# Mutating a nanobody against a Weissella alpha/beta hydrolase

The surface covered by this nanobody spanned a helical stretch, several strands and nearby loops of an alpha/beta hydrolase from Weissella. It mixed aliphatic and aromatic side chains with a few charged ones. All structures were generated by modelling, and all effects on binding were predicted from them rather than measured.

Target sequence: MAVSRLSFYSKTLKMNTSVNIVLPEHPTGSGKTLLLLHGLGEDENAWLNQTRLTDYASETDITIIMPRVDRSYYTSRDGESQYFEYISQELLQRCRAWFHLSDQRSQTFIAGTSMGGFGALKTD

Starting nanobody: EVQLVESGGGLVQTGDSLRLSCAASGSLPVVLYVAWFRQAPGKQRELVARVDFGDDTTYADFAKVRFTISRDTAKQTVYLQMSSLRPEDTAVYYCAVELVRGRYWGQGTQVTVSS

Structure prediction before any mutation:
């Protein structure tokens, strides 16, 4: 697998921001995309220190997108809405173009540190 | 704290079916996959089947035809439907949850298949 660390200007956020992307070792063209959100007080690097994540990506066709979100995502409804638009629209569109990812929503999932259960939520 | 509890094991005859269940309690952030493993006496623990966060399944060769993994995310429960059981399937069956931060195991349930 490969890890990409990007810095770019977000029109939705009106600022520069960062994203880390884990690319699968053996892409098939029909793989899944997981948007993986860090928690409050963490940053976009929090998940990369977890060896299970990179091991999983080396074995399966999964792309993992780990954007930086600032405190307003967790602390206000306006921040939550702005970051949701950024993640679900702008970030996905850019990653799909940059890395030629599937644009099928049924193959795109989102999860974070406070999400429970045996699976991630599909994005709409 | 994550706790996994397997159930449904037992003694059956060759050709029988069993359904194993694994129920999870506690918060399970970011589950990569849920899986069944088995370990026969004197052998290494081996993957039987797994289902990932997007419902893609993977089966060991011995399980591809005879076993089906499924899950109910609302109940935090994963199942293994086993059919056409053979004596070679005799093992302790373990539920596993692979989180981004680590893997957790259940206590195991014994399946014994008599000839």
């Amino acid at each position: 697998m490969a890890v990409s660390r990007l810095s770019f200007y977000s029109k939705t956020l009106k600022m520069n921001t960062s994203v880390n992307i884990v690319l699968p070792e053996h892409p098939t063209g029909s793989g899944k995309t997981l948007l993986l959100l860090h928690g409050l007080g963490e940053d976009e690097n929090a998940w990369l220190n977890q060896t299970r994540l990179t091991d999983y990506a080396s074995e399966t066709d999964i792309t993992i997108i780990m954007p930086r979100v600032d405190r307003s995502y967790y602390t206000s409804r306006d921040g939550e809405s702005q970051y949701f638009e950024y993640i679900s629209q702008e970030l996905l569109q850019r990653c799909r173009a940059w890395f030629h990812l599937s644009d099928q929503r049924s193959q795109t999932f989102i999860a974070g540190t406070s999400m429970g259960g045996f699976g991630a939520l599909k994005t709409d | 704290e994550v706790q996994l509890v397997e159930s449904g094991g037992g003694l059956v005859q060759t050709g029988d079916s069993l359904r194993l269940s694994c129920a999870a309690s506690g918060s399970l952030p970011v589950v990569l996959y849920v899986a069944w493993f088995r370990q026969a006496p004197g052998k290494q623990r081996e993957l039987v089947a797994r289902v990932d966060f997007g419902d893609d399944t993977t089966y060991a060769d011995f399980a591809k035809v005879r076993f089906t993994i499924s899950r109910d995310t609302a109940k935090q429960t994963v199942y293994l439907q086993m059919s056409s059981l053979r004596p070679e399937d005799t093992a302790v069956y373990y539920c596993a949850v692979e989180l981004v931060r680590g893997r957790y195991w259940g206590q195991g349930t014994q399946v014994t298949v008599s000839s």

Numbering is sequential along each chain and follows no antibody scheme. A script chose the mutations, all in the binder, and each mutant was compared with the template, meaning the best design up to that point.

## L32→G + D52→T + G102→F

The L32→G + D52→T + G102→F mutant was predicted to bind more weakly than the template, the starting nanobody. In CDR1, L32 had rested against target L53 and Y56. In CDR2, D52 had formed a salt bridge with target K32 and a hydrogen bond to target Y56, while G102 in CDR3 only grazed target R52. The mutant could not be placed reliably on the target. Losing a hydrophobic side chain and a charge together was a plausible cause.

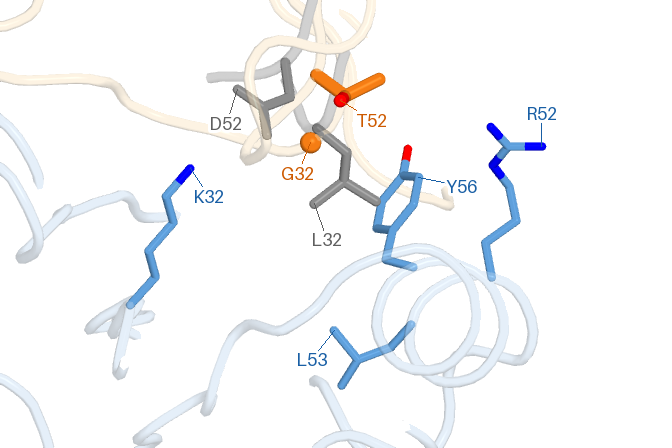
L32→G and D52→T with target K32, R52, L53 and Y56; old side chains are gray, new ones orange and target residues blue. Throughout, dashed lines are the polar contacts of just the one model drawn; the discussion ignores those that don't recur across predictions.

## F53→I + L99→F

Swapping in F53→I + L99→F gave a weaker predicted binder. The F53 ring in CDR2 had lain among target K32, L34, Y56, I62, F109, G119 and A120, whereas L99 in CDR3 hardly reached target R52. No dependable pose emerged. Isoleucine may have filled the ring's broad site poorly, although neither mutation was tested alone.

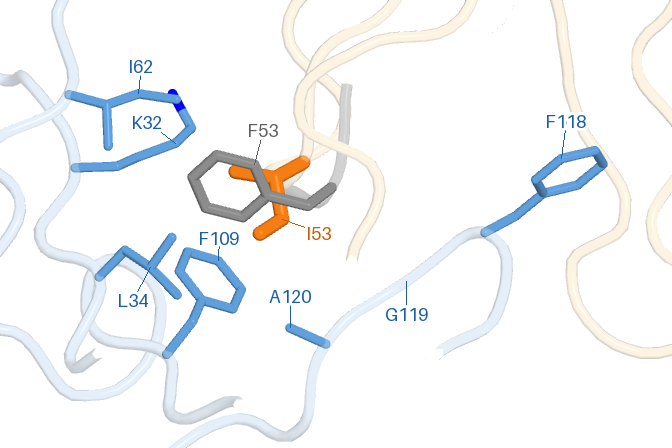
F53→I with target K32, L34, I62, F109, F118, G119 and A120.

## D56→Y + G102→A

D56→Y + G102→A came out weaker than the template in the prediction. Binder D56 in CDR2 had been a second acidic partner for target K32, a salt bridge that tyrosine cannot make. Alanine added just a methyl group at the edge of the interface, near target R52. The binding mode became uncertain, possibly through the lost charge.

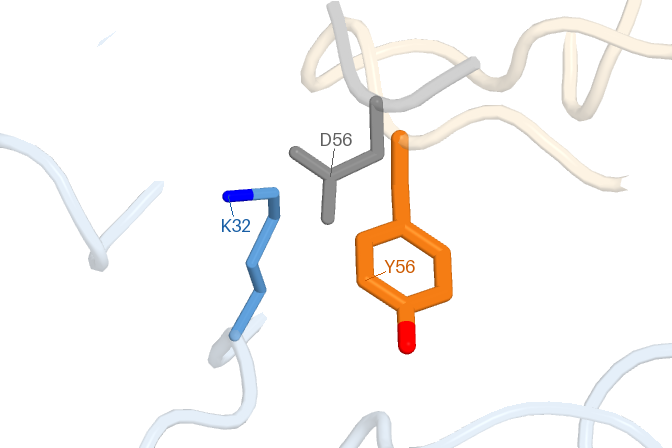
D56→Y with target K32.

## R50→L

With R50→L, the binder was expected to hold the target less tightly. This CDR2 arginine had only brushed target Y56 and T60, yet replacing it was enough to leave the pose unresolved. Such light contacts did not explain the result. Its charge, or its support of neighbouring binder residues, may have mattered.

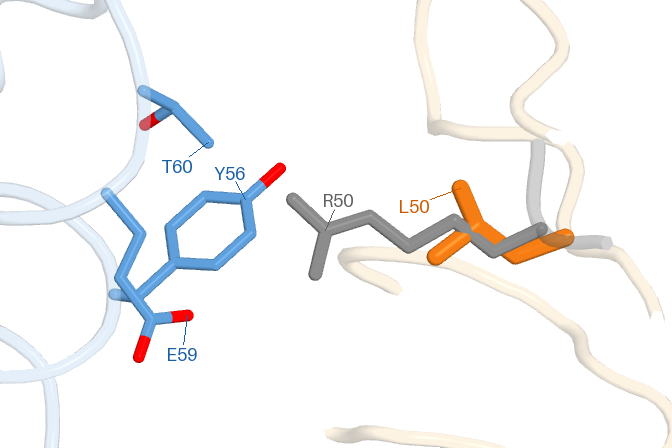
R50→L with target Y56, E59 and T60.

## P29→F + V34→S

Following P29→F + V34→S, the modelled complex showed impaired binding and no well-defined arrangement. Both positions lay in CDR1, where P29 had skimmed target G112, T113 and M115, and V34 had leaned on target F118. A bulky ring might have crowded the target loop, or serine might have been too polar for its surroundings.

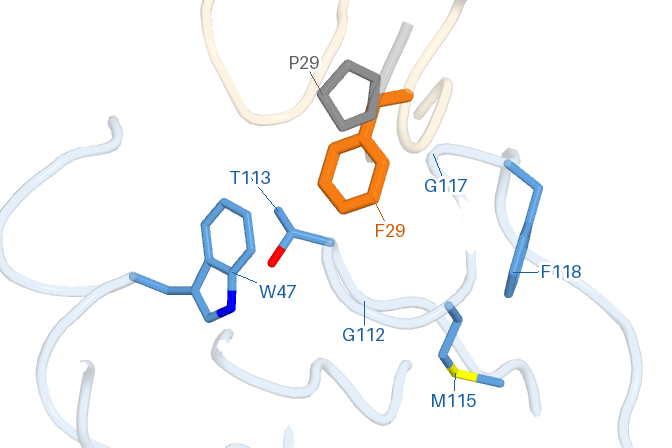
P29→F with target W47, G112, T113, M115, G117 and F118.

## Y33→N + F53→L

Y33→N + F53→L was predicted to be detrimental to binding. Y33 in CDR1 had lain against target Y56, which binder F53 also touched from its hydrophobic site beside target L34, I62 and F109. The mutant had no trustworthy pose. Both replacements were smaller and nonaromatic, so reduced packing around target Y56 was a reasonable explanation.

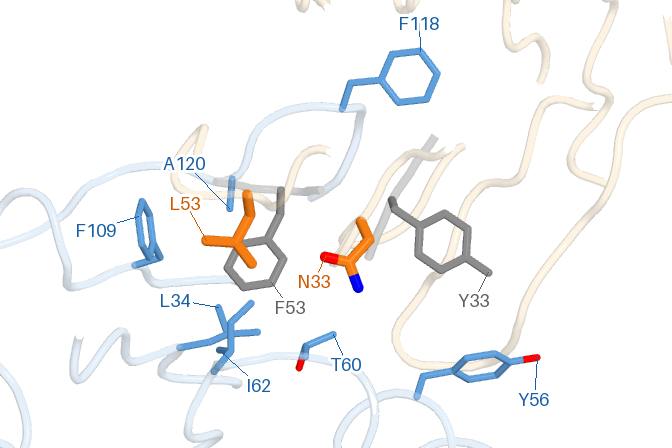
F53→L and Y33→N with target L34, Y56, T60, I62, F109, F118 and A120.

## L28→I + R50→Y + V100→I

Computed binding for L28→I + R50→Y + V100→I fell below the template's. L28 in CDR1 had touched target G117 and F118, and V100 in CDR3 had nestled against target W47, Q50 and L53. Both stayed aliphatic but changed shape, and the mutant could not be positioned with confidence. Losing binder R50 had already been unfavorable alone, so the isoleucines were not necessarily responsible.

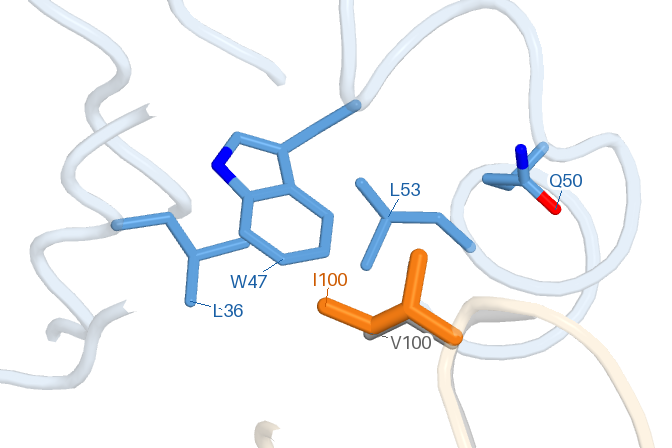
V100→I with target L36, W47, Q50 and L53.

## L32→H + Y33→N + D52→M

Introducing L32→H + Y33→N + D52→M weakened predicted binding and left the pose uncertain. All three original residues had contacted target Y56, L32 and Y33 through packing and D52 through a hydrogen bond. The mutant put polar groups in place of that packing, and methionine could neither reproduce the aspartate's hydrogen bond nor pair with target K32. Any of these changes could have contributed.

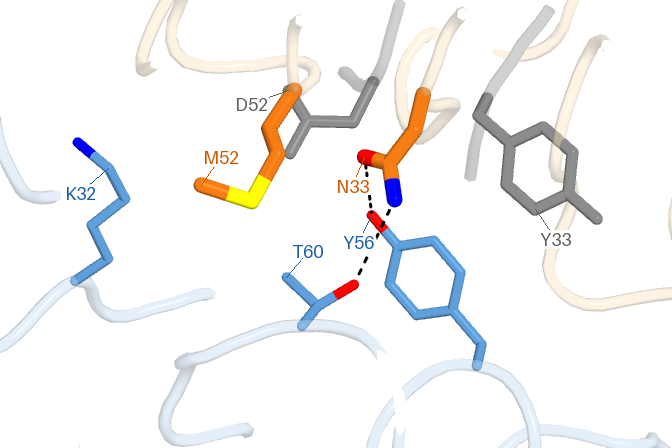
D52→M and Y33→N with target K32, Y56 and T60.

## V31→Y

Against the template, V31→Y was computed to be weaker. This CDR1 valine had sat against target F118, and with tyrosine there no reliable placement was found. The larger ring may have been hard to accommodate with the rest of the starting sequence unchanged.

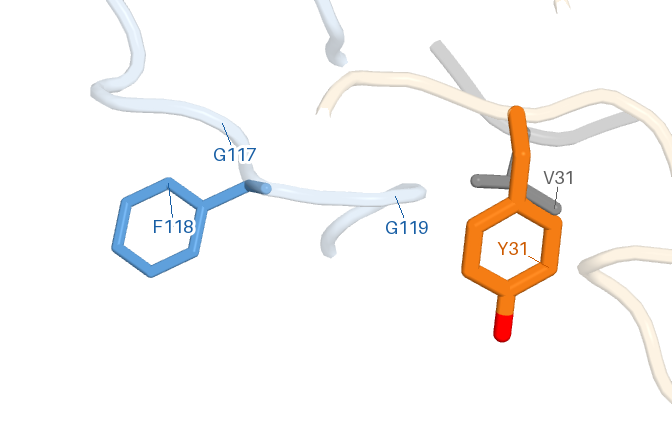
V31→Y with target G117, F118 and G119.

## Y33→L + L99→Y

Carrying Y33→L + L99→Y, the binder was predicted to bind less avidly. Leucine removed the ring that had met target Y56, while tyrosine added bulk where binder L99 had scarcely touched target R52. The pose was again unresolved. The result fitted a need for an aromatic residue at binder position 33, without isolating it.

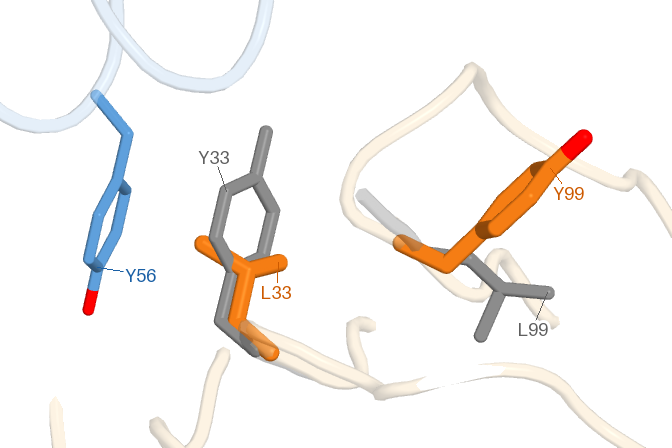
Y33→L and L99→Y, shown with target Y56.

## P29→A

After P29→A, the complex showed improved predicted binding. Proline had made only glancing contact with target G112, T113 and M115, whereas alanine settled against T113. Elsewhere, binder L32 gained packing with target R52 and binder D52 with target Y56, while framework Q76 lost its packing with target G117. A less constrained backbone may have let this version of CDR1 reseat itself. The mutant became the template.

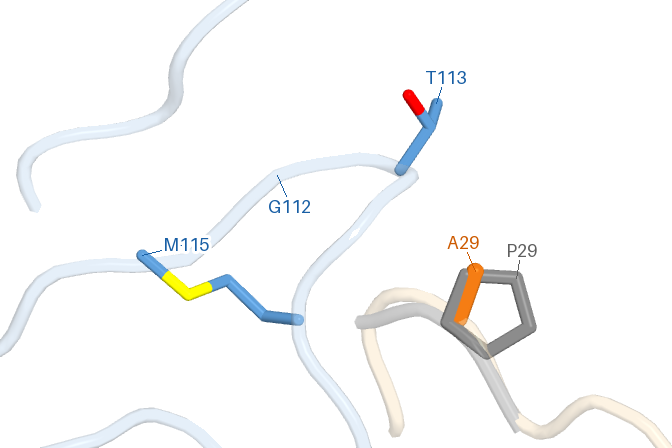
P29→A with target G112, T113 and M115.

## V30→W + V31→Y + T58→K

V30→W + V31→Y + T58→K was predicted to be highly beneficial. In CDR1, V30 had contacted target L36, A111 and G112. Tryptophan kept L36 and A111 and reached L34 and G119 instead of G112, covering more of the hydrophobic strands. Binder position 31 traded contact with target F118 for G119. In CDR2, T58 had lacked a steady partner, but lysine donated a hydrogen bond to the backbone of target E59.

All three were carried forward, and the credit could not be divided among them. Since V31→Y alone had been unfavorable in the starting nanobody, its effect may have depended on the surrounding sequence.

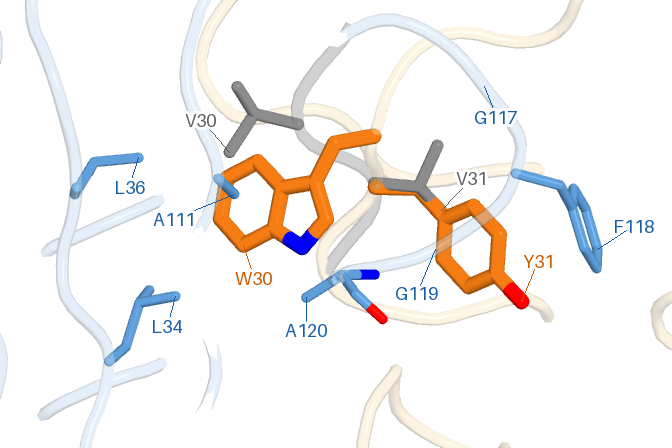
V30→W and V31→Y with target L34, L36, A111, G117, F118, G119 and A120.

## L28→S + V34→T + D56→F

The L28→S + V34→T + D56→F mutant was modelled as binding far more weakly than the new template, with no dependable pose. Binder L28 had made backbone-to-backbone hydrogen bonds with target G117 and F118, which serine could in principle retain, and binder V34 no longer had a steady contact. The clearest chemical loss was the salt bridge from binder D56 to target K32, though the two new polar residues might also have unsettled CDR1.

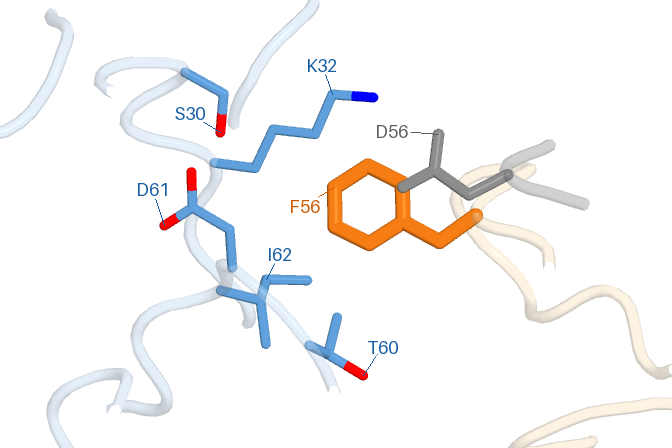
D56→F with target S30, K32, T60, D61 and I62.

## L32→I

Substituting L32→I produced a weaker binder in the prediction. Isoleucine touched the same target residues as leucine, R52, L53 and Y56, but the hydrogen bond from binder K58 to the backbone of target E59 disappeared. Branching closer to the backbone may have shifted the fit enough to affect CDR2, even with hydrophobicity preserved.

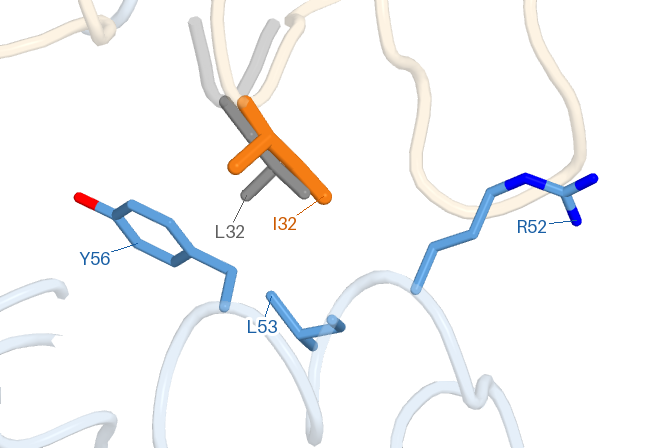
L32→I with target R52, L53 and Y56.

## W30→V + G102→A

Compared with the template, W30→V + G102→A had weaker computed binding. Valine returned to target L36, A111 and G112, giving up the tryptophan's reach to L34 and G119. Alanine, like glycine, only grazed target R52. The contacts pointed to the lost indole as the likelier cause, although alanine could have affected the CDR3 backbone.

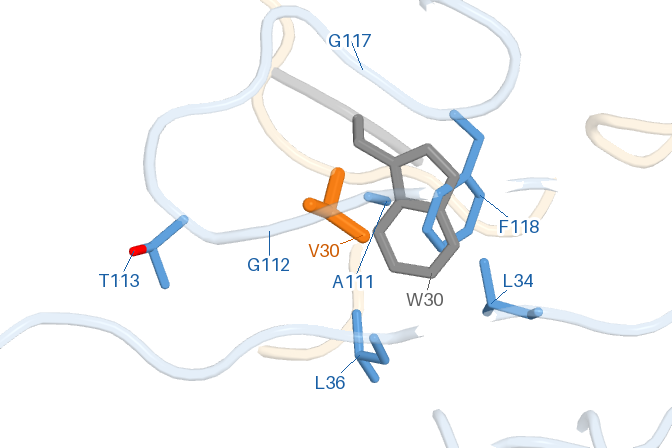
W30→V with target L34, L36, A111, G112, T113, G117 and F118.

## Y33→L

With Y33→L alone, the binder was expected to bind far less avidly. The tyrosine had lain against target Y56, and the leucine mutant could not be placed reliably. This isolated a position previously changed only in combination. Hydrophobicity was apparently not enough, and the ring's flat shape or its hydroxyl probably mattered.

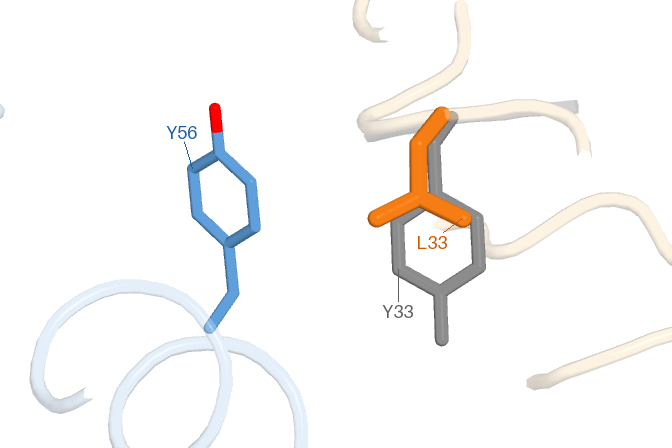
Y33→L with target Y56.

## A29→P + V34→M

Following A29→P + V34→M, modelled binding improved, and both mutations were kept. Alanine had by then only brushed target G117, F118 and G119, and the restored proline had no steady contact. Neither valine nor methionine at binder position 34 had one either, so direct contacts did not explain the gain. Methionine may have improved packing beneath CDR1, or proline may have suited the loop once it carried W30 and Y31.

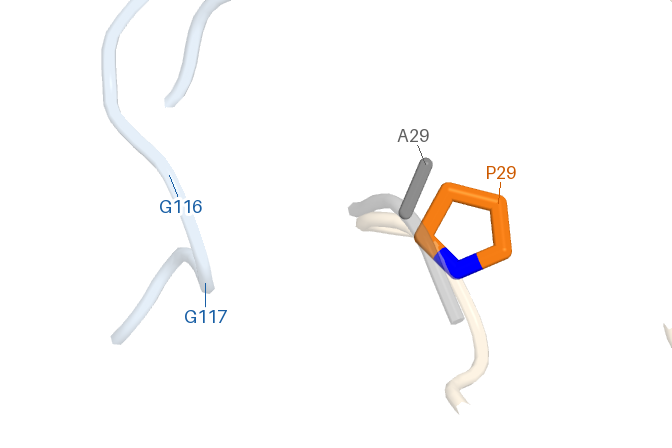
A29→P with target G116 and G117.

## The resulting design

The A29→P + V34→M mutant was the best overall. It differed from the start by V30→W + V31→Y + V34→M + T58→K and was predicted to bind far better, with moderate confidence in the modelled interface.

Final nanobody: EVQLVESGGGLVQTGDSLRLSCAASGSLPWYLYMAWFRQAPGKQRELVARVDFGDDTKYADFAKVRFTISRDTAKQTVYLQMSSLRPEDTAVYYCAVELVRGRYWGQGTQVTVSS

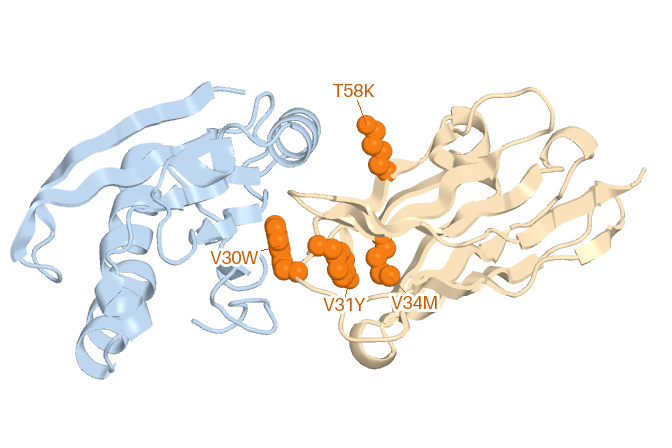
The whole final complex, with the target pale blue, the binder pale orange and side chains that differ from the start as orange spheres.

## What this target wants from a binder

The predictions favored aromatic side chains over the target's hydrophobic strands, with binder W30 on target L34, L36 and A111, and binder F53 among target K32, L34, Y56, I62 and F109. Along the helical stretch, they favored binder Y33 against target Y56 and binder L32 against target R52, L53 and Y56. Single mutations supported Y33 and L32 directly, whereas the evidence for W30 and F53 came from combinations.

Around this packing, the preferred model matched charges. Binder D52 and D56 paired with target K32, and D52 also hydrogen-bonded to target Y56. Binder R50 and K58 both formed salt bridges with target E59. In CDR3, the small hydrophobic V100 met target W47, Q50 and L53, while E98 paired with target R52 and R101 with target E42, though these last two pairs were never varied.

The predictions argued against shrinking the binder's aromatics, neutralizing D52, D56 or R50, or treating isoleucine as equivalent to L32. Binder positions 29, 31 and 34 had no steady target contact in the final model and were best judged together with the rest of CDR1. At position 34, methionine accompanied a predicted gain, while small polar residues appeared only in mutants predicted to bind more weakly.